The target is an RNA polymerase sigma-70 region 2 domain-containing protein from Bacillota, possibly just one domain of it. Its site is largely helical and mixes tyrosines with acidic and basic side chains.

Target sequence: MKHSVLSLEEYFIRTGFYDLLPLATEIAENLRFSQEEMSEAVCKVYDKFYRYPPTRNRTAWFGLVFKEKLFEARGDLLSLQSQK

Starting nanobody (VHH): EVQVVESGGGLVQPGGSLRLSCAASGFTFSEYINSIAWYRQAPGNQHERVAIIYFFGLTFYRDSVKGRFTISRDNAKNTGYLQMNSLKSEDTAVYYCATTIPDRPSPGPDRTYWGQGTQVTVSS

Numbering runs sequentially along each chain, without an antibody scheme. All structures and binding effects here are computed predictions, not experimental findings. Each mutant is built on and compared with the incumbent, the best design so far.

What does lysine in place of Phe60, in the binder's CDR2, do? Computed binding goes down sharply. Phenylalanine lies against the target's Tyr11, Ser39, Glu40 and Cys43. Lysine hydrogen-bonds to Ser39 but leaves Cys43 and forms no salt bridge with Glu40, so its charge apparently cannot repay the lost ring packing.

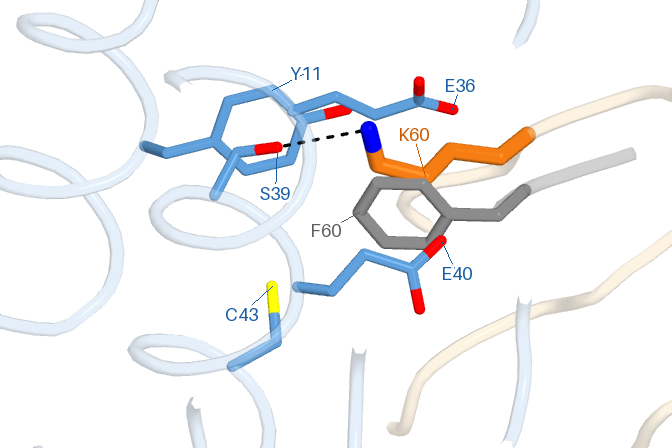
Lysine (orange) in place of Phe60 (gray), with target residues including Tyr11, Ser39, Glu40 and Cys43 in blue. Dashes in these pictures mark polar contacts in a single prediction; the description keeps to bonds found in a majority of the models.

How does glycine in place of Pro105, in CDR3, fare? It ranks about level, and the starting design stays. Proline's contact with target Tyr52 gives way to a backbone hydrogen bond with target Lys48, while binder Arg104 takes over against Tyr52. The exchange looks roughly even.

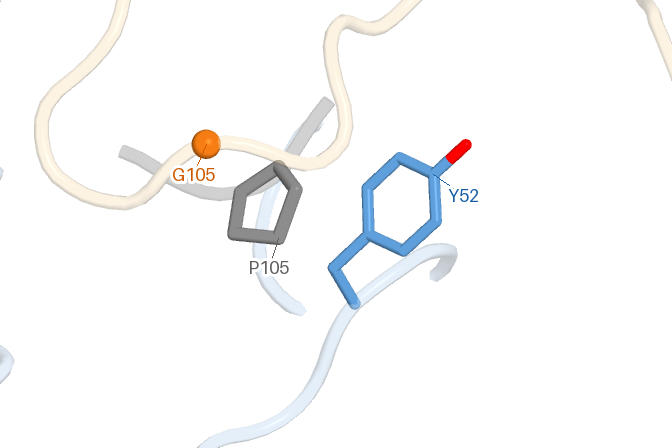
Glycine in place of Pro105, with target Tyr52.

What about serine in place of Asn34, in CDR1? This is a predicted gain, and the mutant becomes the incumbent. Asparagine only grazes target Asp47, whereas serine sits against it and forms a hydrogen bond. Binder Tyr32 also bonds to the Asp47 backbone. A compact hydroxyl probably fits beside this carboxylate better than the longer amide.

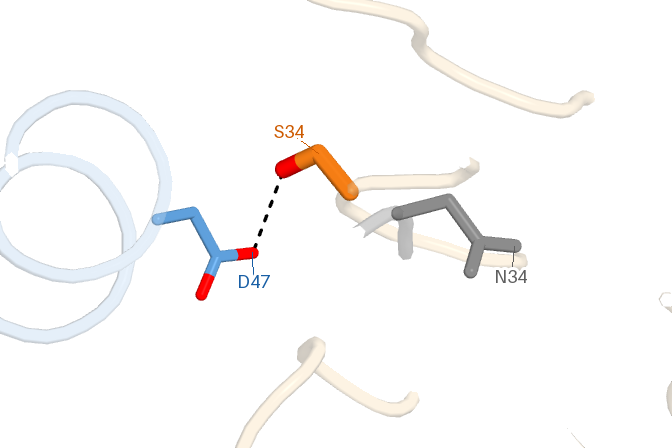
Serine in place of Asn34, with target Asp47.

Where does tyrosine in place of Ser30, also in CDR1, rank? It roughly ties with the incumbent and is set aside. Both residues hydrogen-bond to target Arg51 through their backbone, an interaction that needs no particular side chain, and the ring adds no contact.

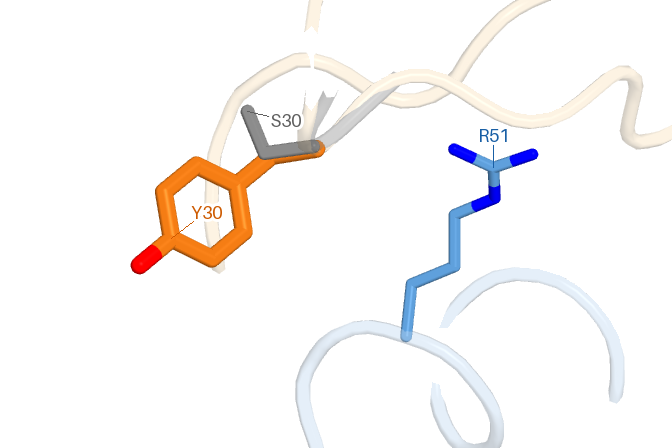
Tyrosine in place of Ser30, with target Arg51.

With Ser34 present, what does glycine in place of Pro105 do? Computed binding goes up, and the mutation is kept. Glycine again bonds to target Lys48, and binder Arg104 again meets target Tyr52. This time the binder's Asp103 backbone also bonds to Lys48 and its Phe56 reaches target Tyr50, although other hydrogen bonds disappear. Glycine's flexibility may help the loop settle, with a benefit that depends on the surrounding sequence.

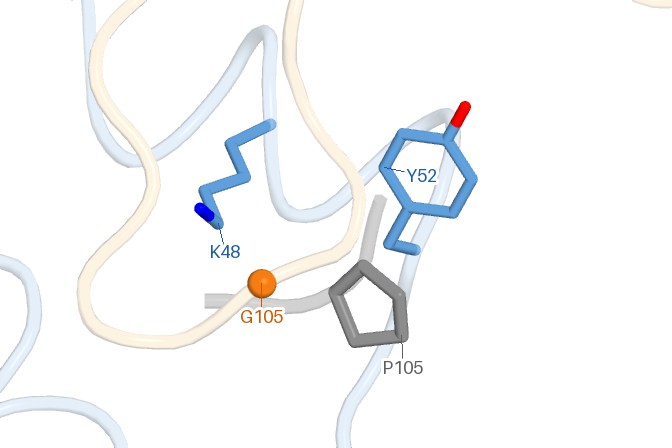
Glycine in place of Pro105, with target Lys48 and Tyr52.

What follows from aspartate in place of Ser30, lysine in place of Tyr32 and asparagine in place of Phe60? The mutant scores far below the incumbent. Both CDR1 positions still touch target Arg51, but binder Ser34 loses its hydrogen bond. Asn60 bonds to target Glu40 while abandoning Tyr11, Ser39 and Cys43. The missing Phe60 ring is a plausible cause, though the three effects cannot be separated.

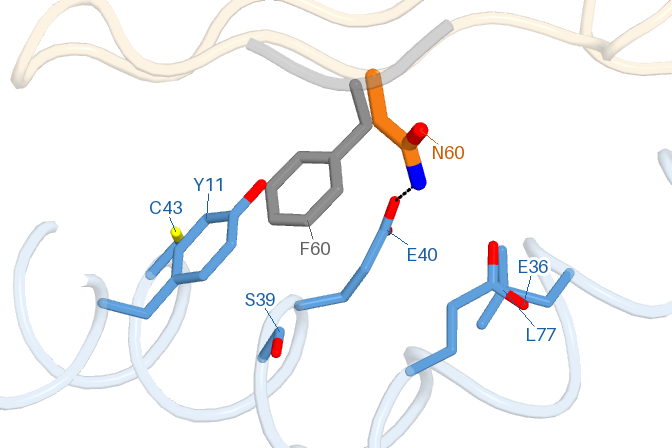
Asparagine in place of Phe60, with target Tyr11, Ser39, Glu40 and Cys43.

How does methionine in place of Phe60 compare? It ranks worse. Methionine retains the target's Tyr11, Ser39 and Glu40 and reaches His3 and Ser4, but loses Cys43. A flexible hydrophobic chain seems only a partial substitute for a flat ring.

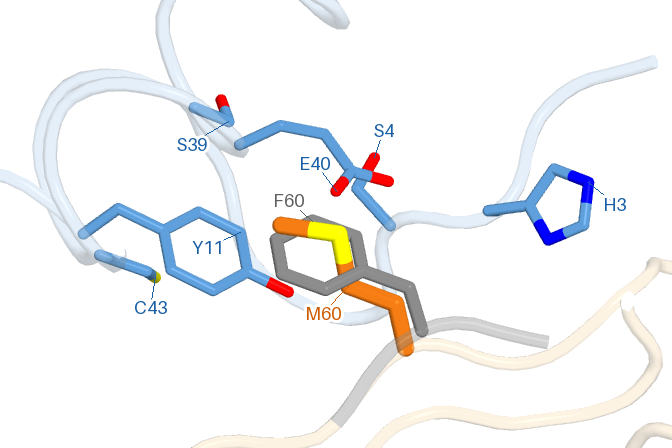
Methionine in place of Phe60, with target His3, Ser4, Tyr11, Ser39, Glu40 and Cys43.

What happens with aspartate in place of Ser30 and, in CDR3, tryptophan in place of Pro102 and aspartate in place of Ser106? The predicted loss is large. Neither aspartate holds a lasting contact, and tryptophan rests on target Arg51 where proline met Lys48 and Tyr52. The binder's Ser34, Tyr54 and Phe55 all lose contacts with target Asp47. The bulky indole may displace neighboring loops, but no mutation is isolated here.

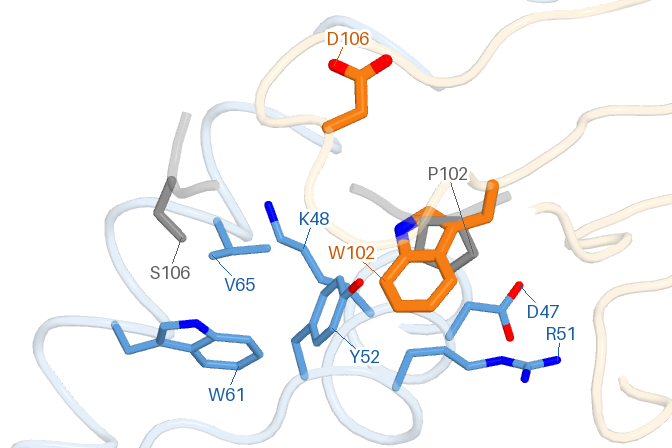
Tryptophan in place of Pro102 and aspartate in place of Ser106, with target Asp47, Lys48, Arg51, Tyr52, Trp61 and Val65.

And tryptophan in place of Phe60? The calculation strongly disfavors it. The indole hydrogen-bonds to target Glu36 but gives up all of phenylalanine's packing. Being aromatic is evidently not enough, and the larger ring system probably does not fit.

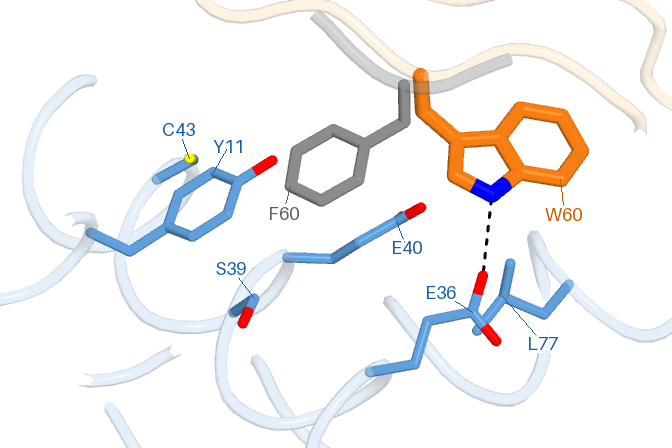
Tryptophan in place of Phe60, with target Tyr11, Glu36, Ser39, Glu40 and Cys43.

What comes of threonine in place of Ser34, methionine in place of Pro102 and asparagine in place of Asp103? Together they rank far worse. Threonine touches target Asp47 without serine's hydrogen bond, and methionine adds a contact with target Arg51. The backbone bond at binder position 103 moves from target Lys48 to Tyr52, while binder Gly105 and Gly108 also release Lys48. These lost bonds may explain the drop, though the blame cannot be divided among the mutations.

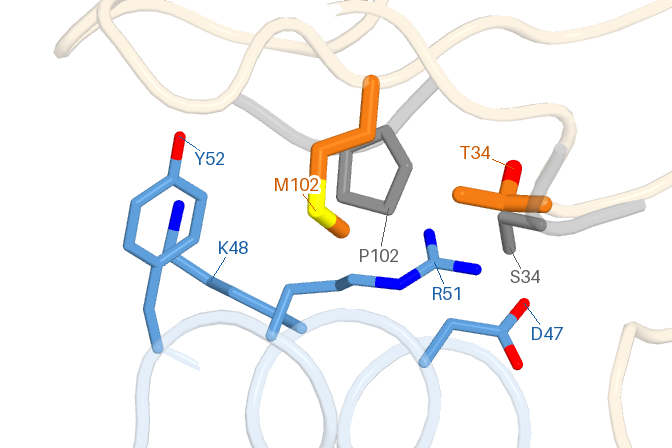
Methionine in place of Pro102 and threonine in place of Ser34, with target Asp47, Lys48, Arg51 and Tyr52.

What is the effect of aspartate in place of Ser35, in CDR1? Computed binding holds about steady, and the incumbent stays. Serine hardly meets target Asp47, while aspartate puts a like charge near it and binder Ser34 loses its hold there. Binder Ile33 now lies against the target's Asp47, Tyr50 and Arg51, which may compensate.

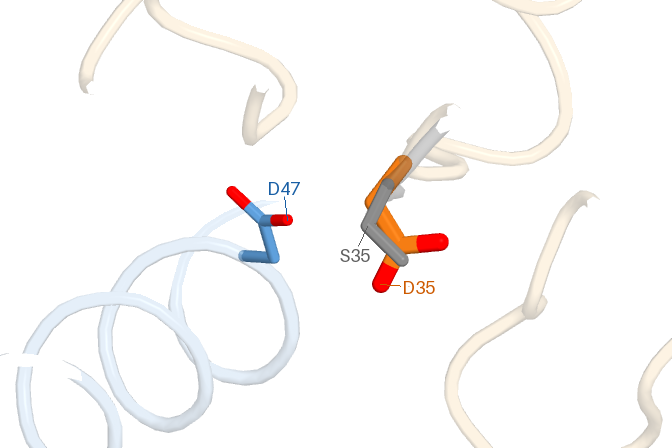
Aspartate in place of Ser35, with target Asp47.

How do phenylalanine in place of Leu58, phenylalanine in place of Gly105 and alanine in place of Ser106 fare together? The mutant scores above the incumbent, and all three are carried forward. In CDR2, Phe58 keeps leucine's contacts with the target's Tyr11, Arg14 and Cys43 and adds Leu6, Thr15 and Tyr46. In CDR3, Phe105 preserves the backbone bond to target Lys48, and Ala106 remains as peripheral as serine. Broader packing at position 58 is the likeliest explanation, but that mutation is not tested alone.

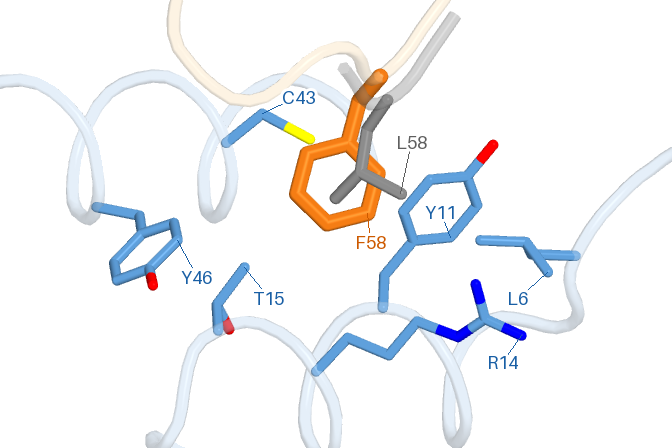
Phenylalanine in place of Leu58, with target Leu6, Tyr11, Arg14, Thr15, Cys43 and Tyr46.

What does leucine in place of Pro102 do? Computed binding goes down. Proline rests on target Lys48, whereas leucine shifts to Asp47 and Arg51. Binder Asp103 loses its backbone bond to Lys48, and binder Ser30 and Arg104 lose target Tyr52. Proline's rigid ring may hold its neighbors in position.

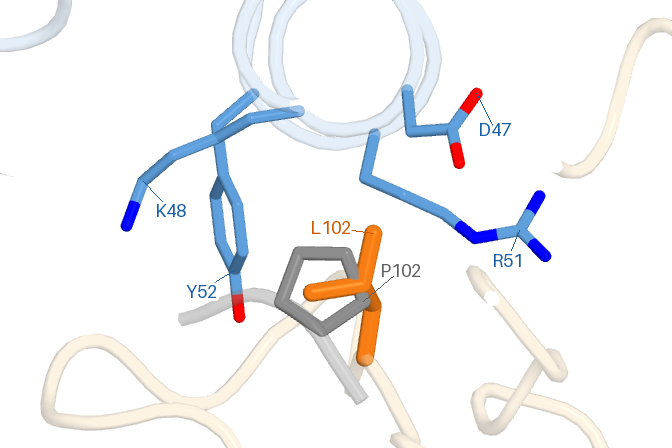
Leucine in place of Pro102, with target Asp47, Lys48, Arg51 and Tyr52.

Where does tryptophan in place of Thr59, in CDR2, rank? It comes out about even and is not kept. Threonine only brushes target Tyr11, while tryptophan lies against the target's Lys2 and His3 and bonds to the Lys2 backbone. Binder Arg49 loses its salt bridge with target Asp76, perhaps canceling any benefit.

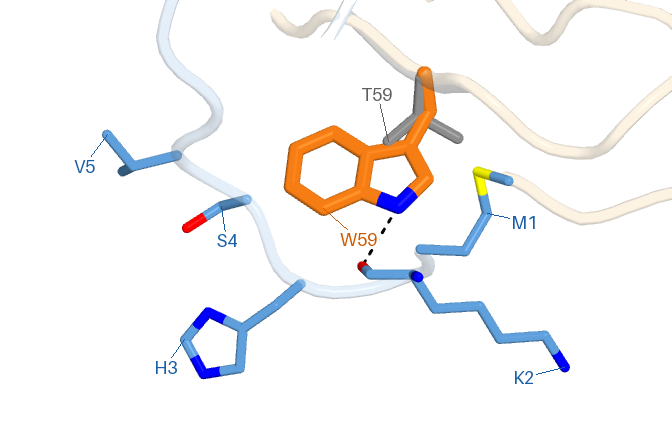
Tryptophan in place of Thr59, with target residues Met1 through Val5.

What about valine in place of Ile52, in CDR2? The calculation shows no real preference, so isoleucine stays. It skims the target's Glu40 and Asp76, and valine skims only Glu40. Trimming such a marginal contact would be expected to matter little.

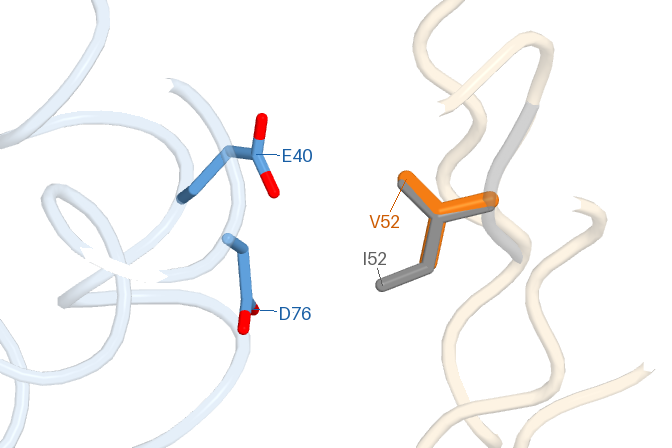
Valine in place of Ile52, with target Glu40 and Asp76.

How does proline in place of Arg104, in CDR3, compare? Computed binding is essentially unchanged, and the incumbent stands. Either side chain lies against target Tyr52, suggesting that this contact does not depend on arginine's charge.

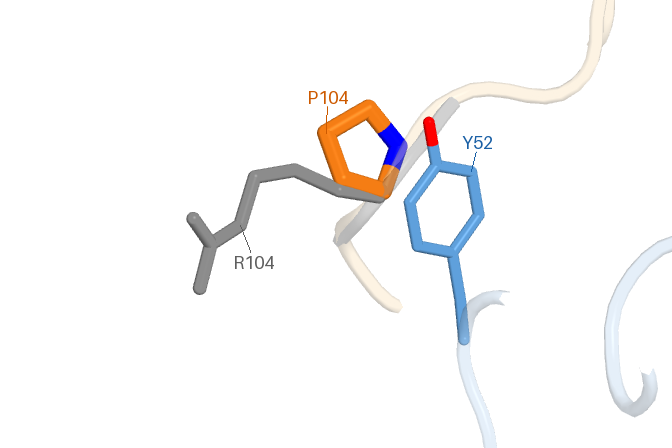
Proline in place of Arg104, with target Tyr52.

The best design overall has serine in place of Asn34, phenylalanine in place of both Leu58 and Pro105, and alanine in place of Ser106. It ranks far better than the start, and its interface is predicted with confidence.

Final sequence: EVQVVESGGGLVQPGGSLRLSCAASGFTFSEYISSIAWYRQAPGNQHERVAIIYFFGFTFYRDSVKGRFTISRDNAKNTGYLQMNSLKSEDTAVYYCATTIPDRFAPGPDRTYWGQGTQVTVSS

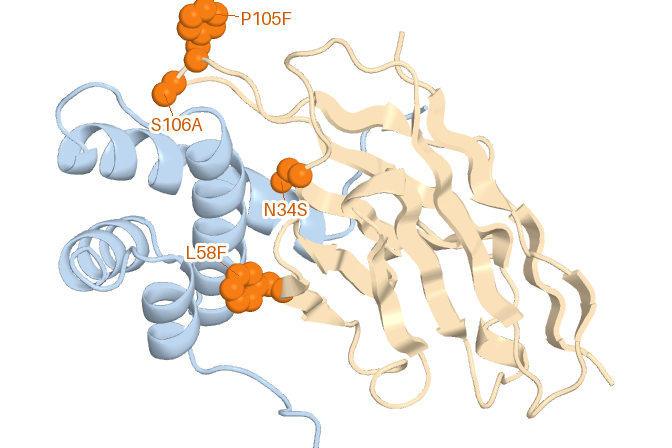
The final complex, with the target in pale blue, the binder in pale orange and the side chains that differ from the start as orange spheres.

Against this target, the predictions favor an aromatic CDR2. Phe60 covers the target's Tyr11, Ser39, Glu40 and Cys43, and outranks lysine, methionine and tryptophan. Binder Tyr54, Phe55, Phe56 and Phe58 extend that surface, although the evidence for Phe58 comes from a combined mutant. In CDR1, they favor a small hydrogen-bond donor, serine, at position 34 beside target Asp47. In CDR3, they favor proline at 102 and a backbone able to bond to target Lys48. The modelled interface also has salt bridges from binder Arg49 to target Glu40 and Asp76, and from binder Asp110 to target Lys69, though neither binder residue is varied.

Binder positions 30, 35, 52, 59 and 104 each tolerate the single mutation tried, without a predicted gain. The changes to avoid, by these calculations, are replacing Phe60, even for a new hydrogen bond, and putting a larger side chain in place of Pro102.